Researcher: The target is a thioredoxin from Actinomycetota: MGLRSIDSPRRRPAPTTAHLTDSAGVTHVLTLEPRTLIVAVKSNCDGCRPFVEDLSIEFSDWRLIVVTRDPKPPEAGHRTVWFAPELMDDLEVVSAPFFVALDGSPLNVVTEGVVFAPEQVAREISEF
The starting design is a 90-residue minibinder: MLDRAVEAARRVAESGRPESRTFRLSPNMELRIRRRRDPERPVVVIILFSEASLDRPDDLELARRIVDRAAEEGVEVEIEIAPDGVFDPA

Predicted complex (target, then binder):
Amino acid sequence: MGLRSIDSPRRRPAPTTAHLTDSAGVTHVLTLEPRTLIVAVKSNCDGCRPFVEDLSIEFSDWRLIVVTRDPKPPEAGHRTVWFAPELMDDLEVVSAPFFVALDGSPLNVVTEGVVFAPEQVAREISEF
Amino acid sequence: MLDRAVEAARRVAESGRPESRTFRLSPNMELRIRRRRDPERPVVVIILFSEASLDRPDDLELARRIVDRAAEEGVEVEIEIAPDGVFDPA
């Protein structure tokens, strides 16, 4: 397992657009904006459940977008989970649950990492 | 690995703004370095293990060395144990 460059003086850049595919197979092109929180989830994942099942979860002024590589049908009463493998590739997301916080102009990754509860995400982004 | 973590902590401490660095130390372990607004303890190092790391001597040894080095530098360390599977490919 390799590390990202520790010597880099800069936050890594983020893509400016994302292709998000809904459960009906319709792809939406979204301009990614500052203060966007991407949370990646996967199937059979206990730590992912709050991000999908608890519609009351909010992250202050961050826009939450939940994404996956697993094109599964949604369940009624759950949050939309977008099929977005290219976005996950662009953000170098390889495991789940994993968060990526996007901010700045130009847009960049300000913080990221493995999480398994919404409270951990809130703590990590609270400083930005 | 350890030298890289120390340099990252220094850069985060010197950034002058909210800052974070995150990298995978092993298949089952993540290091996160976060600058806080707390002026007395501005930097925290977070080591996230999977439960699988508890059975891997190399992971435990690397984590121990990071904790020891952070103590030498006066840097706060937090340890989190992640459920099985969080580090598995998504």
């Amino acid at each position: 397992m390799g590390l990202r460059s520790i010597d880099s003086p800069r936050r890594r850049p983020a893509p400016t657009t994302a292709h998000l595919t809904d459960s009906a197979g319709v792809t939406h092109v979204l301009t990614l904006e500052p203060r966007t929180l991407i949370v990646a989830v996967k199937s059979n994942c206990d730590g992912c459940r709050p991000f999908v099942e608890d519609l009351s979860i909010e992250f202050s002024d961050w826009r939450l977008i939940v994404v996956t590589r697993d094109p599964k049908p949604p369940e009624a009463g759950h949050r939309t989970v977008w099929f977005a493998p290219e976005l996950m590739d662009d953000l170098e997301v390889v495991s789940a649950p994993f968060f990526v916080a996007l901010d700045g102009s130009p847009l960049n990754v300000v913080t990221e990492g493995v999480v398994f509860a919404p409270e951990q995400v809130a703590r990590e982004i609270s400083e930005f | 690995m350890l030298d890289r973590a120390v340099e990252a902590a220094r850069r985060v401490a010197e950034s002058g703004r909210p800052e974070s660095r995150t990298f995978r130390l092993s298949p089952n372990m993540e290091l996160r370095i976060r600058r806080r607004r707390d002026p007395e303890r501005p930097v925290v190092v977070i080591i996230l293990f999977s439960e699988a790391s508890l059975d891997r001597p190399d992971d435990l040894e690397l984590a121990r060395r990071i904790v020891d080095r952070a103590a030498e530098e006066g840097v706060e360390v937090e340890i989190e144990i992640a459920p099985d599977g969080v580090f598995d490919p998504a």
Where do they meet?

Modeller: The binder's sheet and tail lie along the target's Thr111 to Phe116, with further contacts at its N-terminal loop, Lys42, Ser95, Pro97 and Arg123 to Phe128. The structures are models, so every effect on binding is a prediction too.

Researcher: What does L48I do? Binder Leu48, in the third strand, only grazes target Val114 and Phe116.

Modeller: Computed binding goes up, and this becomes the best design so far. Ile48 grazes the same residues, so contacts don't explain the gain; a beta-branched side chain may simply suit the strand.

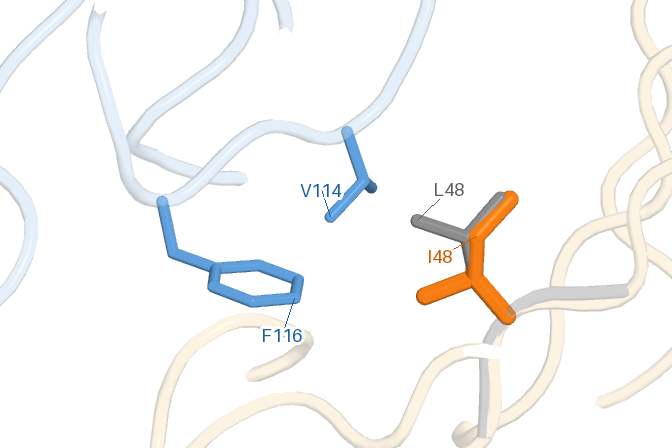
L48I near target Val114 and Phe116, with the old side chain gray, the new one orange and target residues blue. Here and below, any dashes link polar atoms that lie close in one sampled model; a bond that most other predictions lack is treated as absent in the text.

Researcher: And R4E, R34A and F87I? Binder Arg4 has no steady contact, Arg34 forms a salt bridge with target Glu124, and Phe87 rests on target Val114.

Modeller: Predicted affinity decreases sharply, and no reliable pose emerges. Losing the salt bridge or the aromatic ring could be responsible, but the replacements can't be separated.

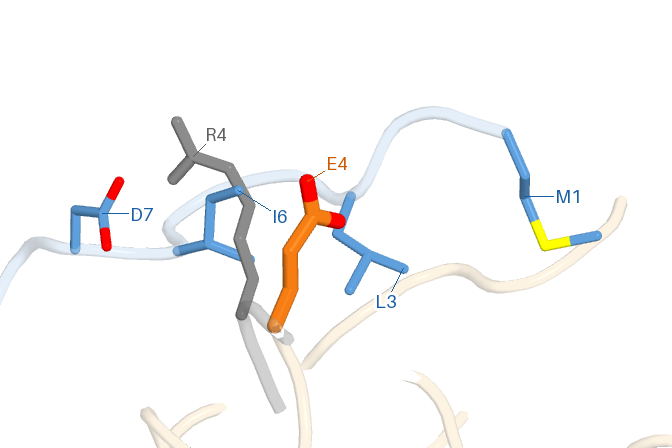
R4E with target Leu3, Ile6 and Asp7.

Researcher: What about P83W? Binder Pro83, in the loop after the fourth strand, sits against target Phe116.

Modeller: It is predicted to be very harmful, leaving the placement uncertain. Tryptophan may be too bulky here, and the loop gives up proline's rigidity.

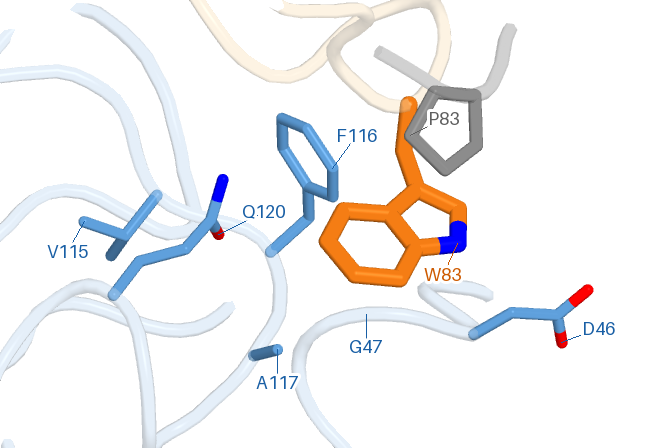
P83W, laid onto the earlier design's pose, near target Val115, Phe116 and Gln120.

Researcher: How do R21K, R24Y and E80Q fare? Binder Arg21 hydrogen-bonds to the backbone of target Ser8, Arg24 to target Ser95, and Glu80 to target Gln120 while pairing with Arg123.

Modeller: Computed binding is essentially unchanged, so they aren't kept. The hydrogen bonds survive, Tyr24 reaches target Met1 and Leu3, and Gln80 touches Phe116. Binder Glu78 takes over the salt bridge to Arg123, perhaps compensating for the lost charge.

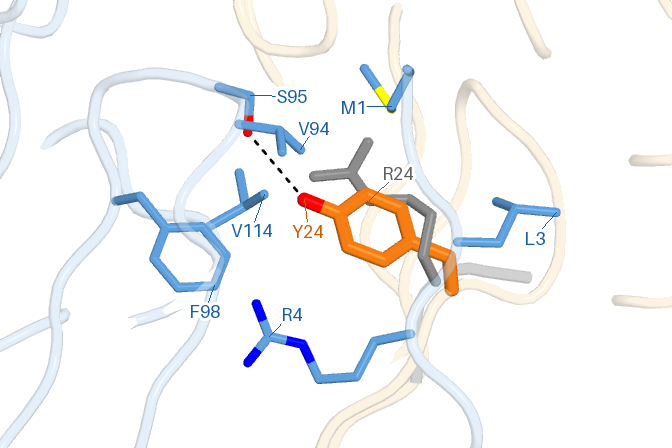
R24Y with target Met1, Leu3 and Ser95.

Researcher: Take F23L, I81V and P83V. Binder Phe23 lies against target Ile6, while Ile81 brushes target Phe116 and Pro83 packs against it.

Modeller: This variant is predicted to bind far worse, with no dependable pose. Losing Pro83 is a suspect, given P83W, though the other replacements may contribute.

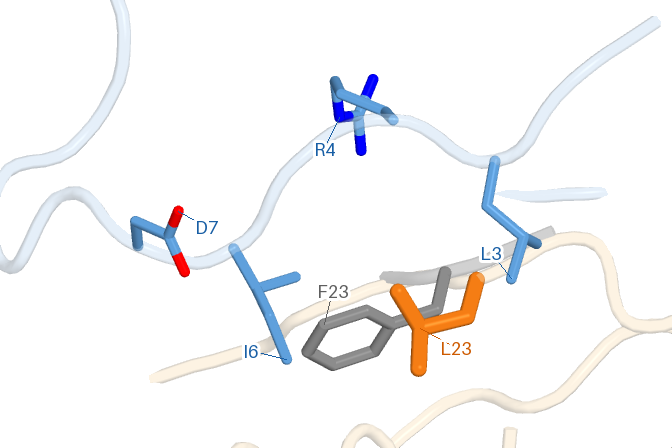
F23L with target Leu3, Arg4 and Ile6.

Researcher: And F23V, A82V and F87W? The original binder residues touch target Ile6, Phe116 and Val114, respectively.

Modeller: Computed binding goes down steeply, and the binder finds no convincing position. Larger side chains at 82 and 87 might crowd the hydrophobic patch, but no replacement is isolated.

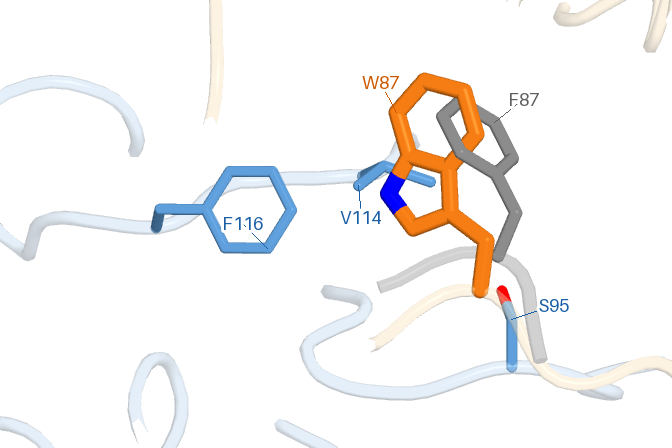
F87W with target Ser95, Val114 and Phe116.

Researcher: What of E30Y, A82F and F87N? Binder Glu30 lies over target Gly113 and Val114, hydrogen-bonding to the latter's backbone. Ala82 and Phe87 meet target Phe116 and Val114.

Modeller: Together they are predicted to be very harmful, and the pose is unresolved. Adding bulk at 30 and 82 while making 87 polar plausibly spoils the fit around Val114.

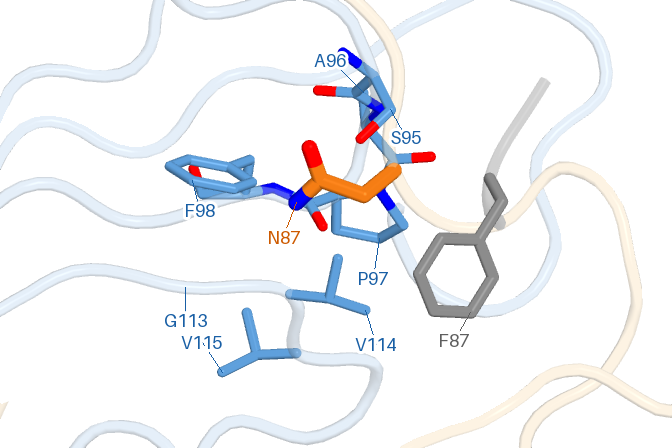
F87N, laid onto the earlier design's pose, near target Pro97, Val114 and Val115.

Researcher: Consider A8E, I46L and E61A. Binder Ala8 and Glu61 are helix residues without steady target contacts, and Ile46, in the third strand, skims target Glu124.

Modeller: Predicted affinity increases, and all three carry forward. Glu8 touches target Ile6 and forms a salt bridge with Arg10, while Leu46 and Ala61 add no contacts. Binder Arg11 also settles against target Arg10, despite their like charges, and binder Ser20 against target Phe128. An acid beside this arginine-rich loop is a likely benefit, though the credit belongs to the set.

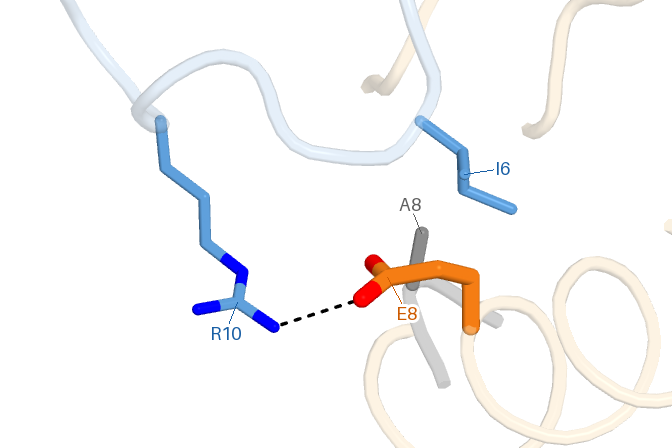
A8E with target Ile6 and Arg10.

Researcher: What happens with R17A and L54A? Binder Arg17 lies against target Arg11, positive beside positive, and Leu54 has no steady target contact.

Modeller: Computed binding goes down. Neither alanine holds a contact, and binder Glu19 and Arg24 lose their links to target Arg11 and Ser95. Arg17's packing may outweigh the repulsion, or Leu54 may support the binder's fold.

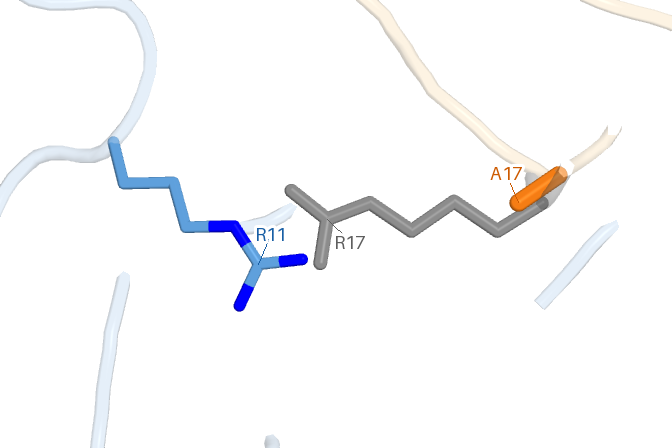
R17A with target Arg11.

Researcher: And R34Y, R37K and D88E? Binder Arg34 and Arg37 pair with target Glu124 and Glu127, and Asp88's backbone hydrogen-bonds to target Lys42.

Modeller: The variant is predicted to bind much worse. Glu88 keeps the backbone bond, and Tyr34 and Lys37 still touch the glutamates, but neither forms a salt bridge. Losing that charge pairing is the likeliest cause.

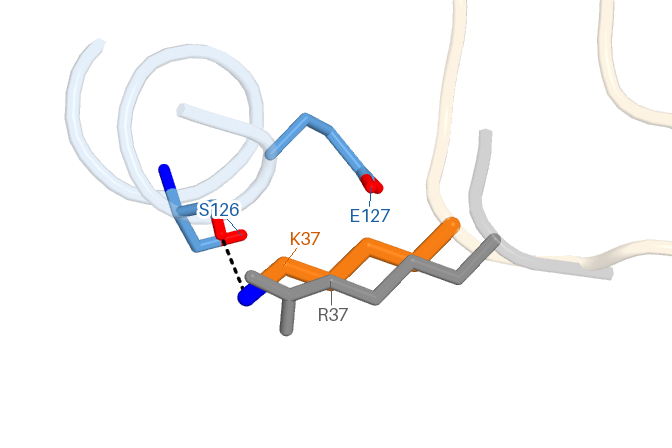
R37K with target Ser126 and Glu127.

Researcher: What does A82F do alone? Binder Ala82 ends the fourth strand against target Phe116.

Modeller: Predicted affinity decreases greatly. Phe82 reaches target Val114, Val115, Phe116 and Gln120, but binder Gly85 loses target Lys42 and Val86 leaves target Pro97. The ring seems to pry the tail away, which also fits the earlier variants that enlarged Ala82.

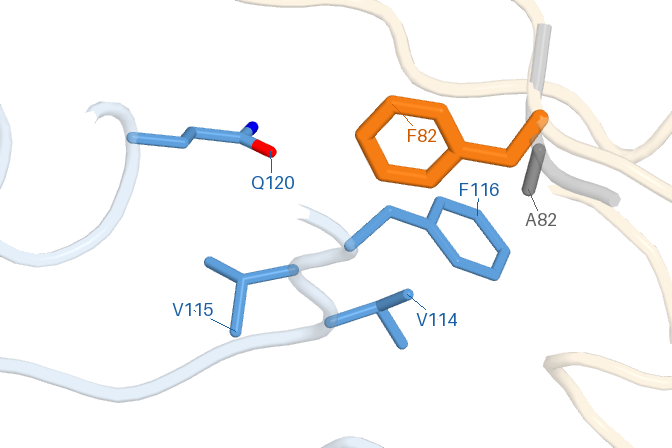
A82F with target Val114, Val115, Phe116 and Gln120.

Researcher: How about R21K, P27L and E30P? Binder Arg21 bonds to target Ser8's backbone and leans on Arg10. Pro27 has no steady contact, and Glu30 holds target Gly113 and Val114.

Modeller: Computed binding drops a long way, without a trustworthy pose. Lys21 appeared in a harmless combination earlier, so suspicion falls on the others. Proline at 30 would remove the side-chain hydrogen bond and probably distort the second strand.

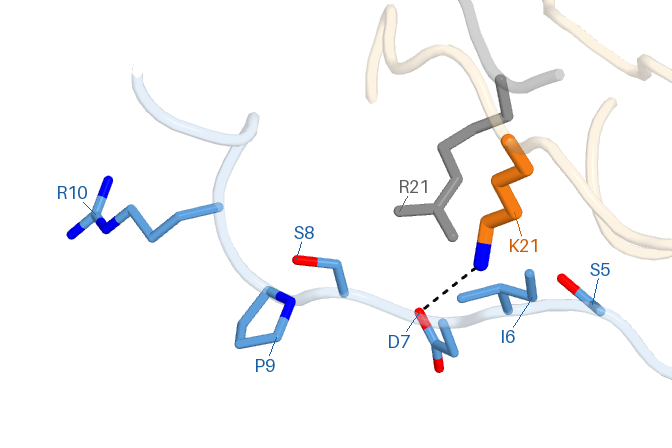
R21K with target Ile6, Ser8 and Arg10.

Researcher: And E19K? Binder Glu19, in the first strand, forms a salt bridge with target Arg11.

Modeller: It is predicted to be harmful. Lys19 merely brushes target Phe128, and binder Arg17 and Pro18 also lose hold of Arg11. The reversed charge probably repels that arginine.

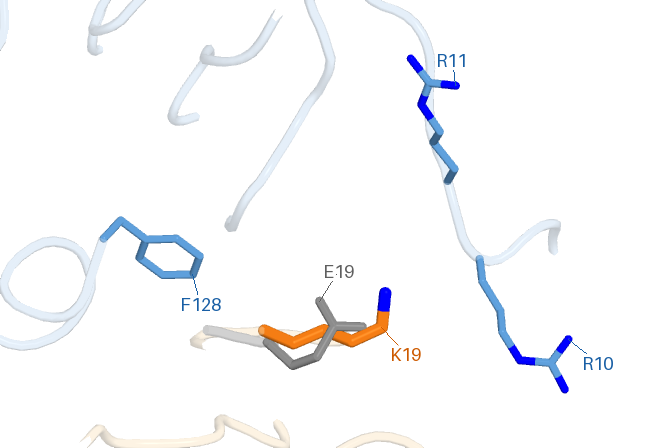
E19K with target Arg10, Arg11 and Phe128.

Researcher: What about R32T and R36H? Binder Arg32 bonds to the backbone of target Glu112 and Val114, touches Gly113 and pairs with Glu124. Arg36 grazes target Glu127.

Modeller: Predicted affinity decreases severely, and the binder has no settled position. Threonine lacks the reach and charge to link the target's strand and helix, which probably matters more than the marginal contact at 36.

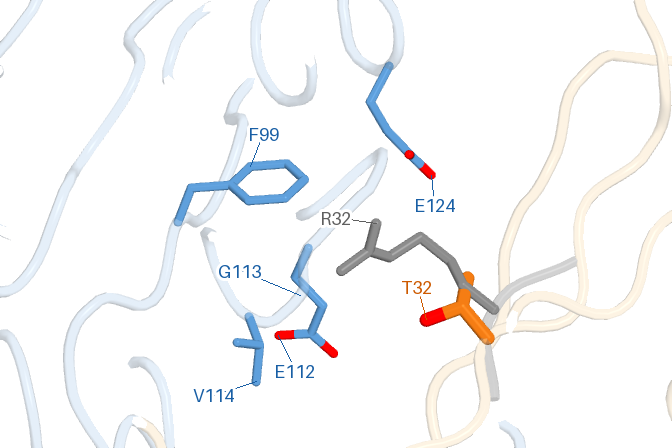
R32T with target Glu112, Val114 and Glu124.

Researcher: And G85V? The backbone of binder Gly85, in the tail, hydrogen-bonds to target Lys42.

Modeller: This is predicted to bind far worse. Val85 loses that bond and only skims target Ala96, Pro97, Val114 and Val115. Binder Pro83 and Val86 slip off target Phe116 and Pro97, and binder Asp84 nears the like-charged target Asp46. The tail probably needs glycine's small size or backbone freedom.

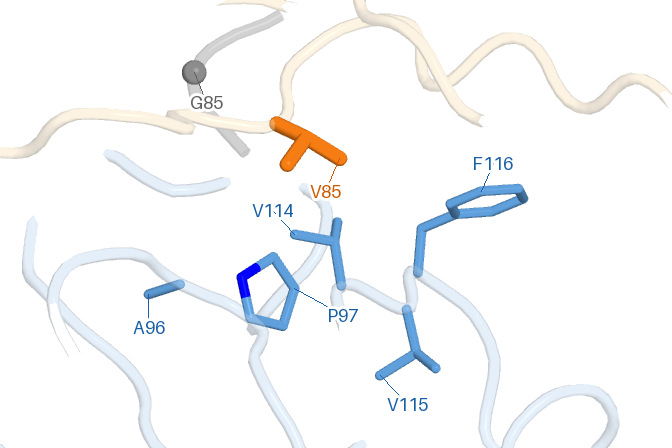
G85V near target Ala96, Pro97, Val114 and Val115, with the old binder laid onto the new pose.

Researcher: What do A5I and F23I do? Binder Ala5, in the first helix, grazes target Ile6, and Phe23 rests on target Ser5 and Ile6.

Modeller: Computed binding goes up, making this the best design so far. Ile23 keeps both contacts, while Ile5 has no steady one. Binder Arg21 gains a bond to target Ser5's backbone, though Arg24 and Arg32 lose theirs to target Ser95 and Glu112. The pair may seat the target's N-terminal loop better, but neither earns the credit alone.

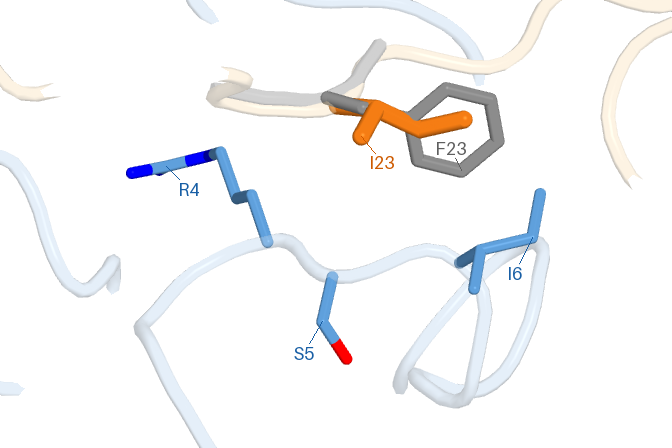
F23I with target Arg4, Ser5 and Ile6.

Researcher: And I23M, where binder Ile23 meets target Ser5 and Ile6?

Modeller: It is predicted to be harmless, with no real gain, so Ile23 stays. Met23 touches the same residues, and binder Arg24 regains target Ser95. The position seems to accept more than one hydrophobic shape.

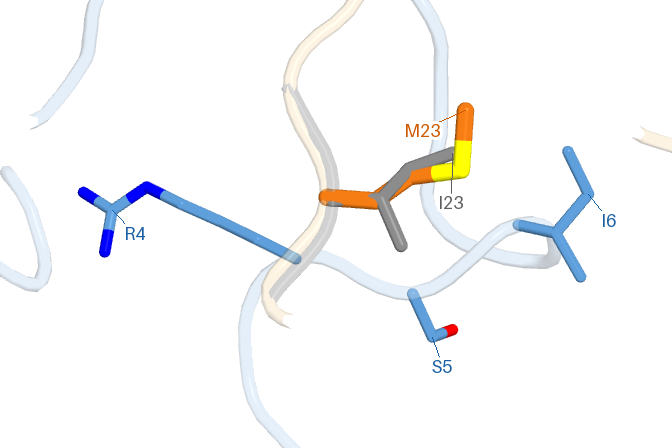
I23M with target Arg4, Ser5 and Ile6.

Researcher: How do R4P, I23L and V86Q fare? Binder Arg4 now touches target Ile6 and pairs with Asp7. Ile23 meets target Ser5 and Ile6, and Val86 sits on target Pro97 and Val114.

Modeller: Predicted affinity decreases substantially. Leu23 keeps its contacts and adds target Arg4, but Pro4 loses the salt bridge and Gln86 loses Val114. Binder Ala90 also comes off target Lys42. Proline in a helix and a polar group on a hydrophobic patch are both plausible causes.

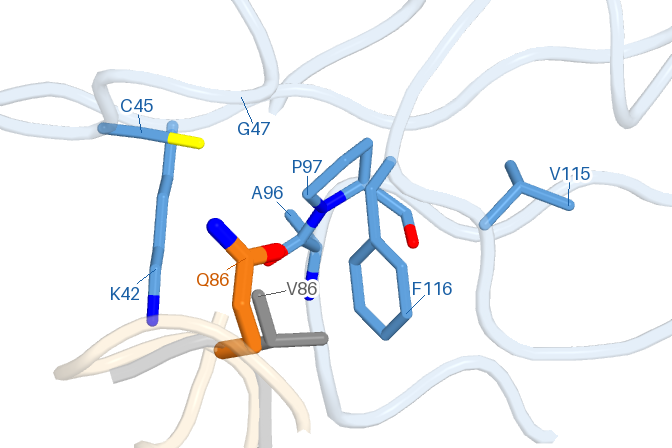
V86Q with target Lys42, Pro97 and Val115.

Researcher: And R21W with R37M? Binder Arg21 bonds to the backbone of target Ser5, Ile6 and Ser8 and leans on Arg10. Arg37 pairs with target Glu127.

Modeller: The variant is predicted to bind worse. Trp21 lies against Ile6 and Arg10 without those hydrogen bonds. Met37 touches Glu127 and bonds to it through its backbone, but the salt bridge is gone, as is binder Glu80's with target Arg123. Hydrophobic contact apparently doesn't make up for the polar losses.

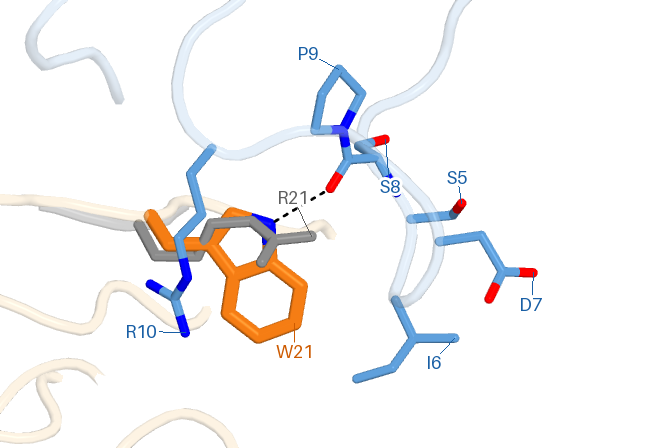
R21W with target Ser5, Ile6, Ser8 and Arg10.

Researcher: Which design is best overall?

Modeller: The one carrying A5I, A8E, F23I, I46L, L48I and E61A, which is predicted to bind far better than the start, with a confidently modelled interface: MLDRIVEEARRVAESGRPESRTIRLSPNMELRIRRRRDPERPVVVLIIFSEASLDRPDDLALARRIVDRAAEEGVEVEIEIAPDGVFDPA

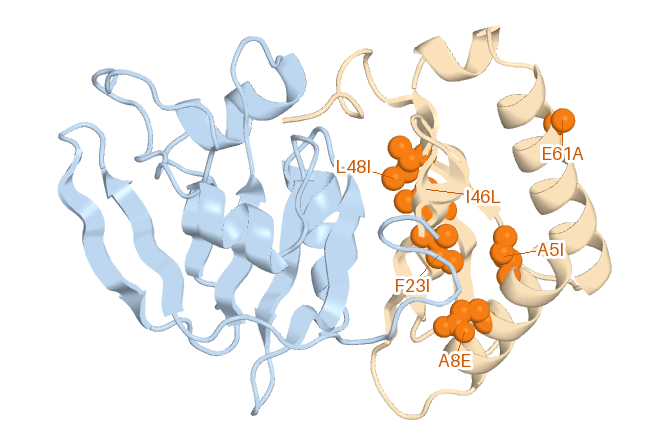
The final complex, with the target pale blue, the binder pale orange and side chains that differ from the start as orange spheres.

Researcher: What does this target want from a binder?

Modeller: The predictions favor a close fit on the target's hydrophobic Pro97, Val114 and Phe116. Single replacements support keeping binder Ala82 small, Pro83 compact and Gly85 free of a side chain. Combined ones suggest keeping Val86 and Phe87 hydrophobic and Glu30 bonded to Val114's backbone.

Around that patch, they favor matched charges: binder Arg32, Arg34 and Arg37 facing target Glu124 and Glu127, and binder Glu8 and Glu19 facing target Arg10 and Arg11. Of these, only Glu19 is tested alone. The target's N-terminal loop also appears to suit a hydrogen-bond donor at binder position 21 and isoleucine or methionine at 23.

The models argue against bulk at binder positions 82, 83 and 85, a positive charge at 19, and probably proline in the contacting strand or helix. Extra contacts, as Phe82 shows, can come with weaker predicted binding when they displace their neighbours.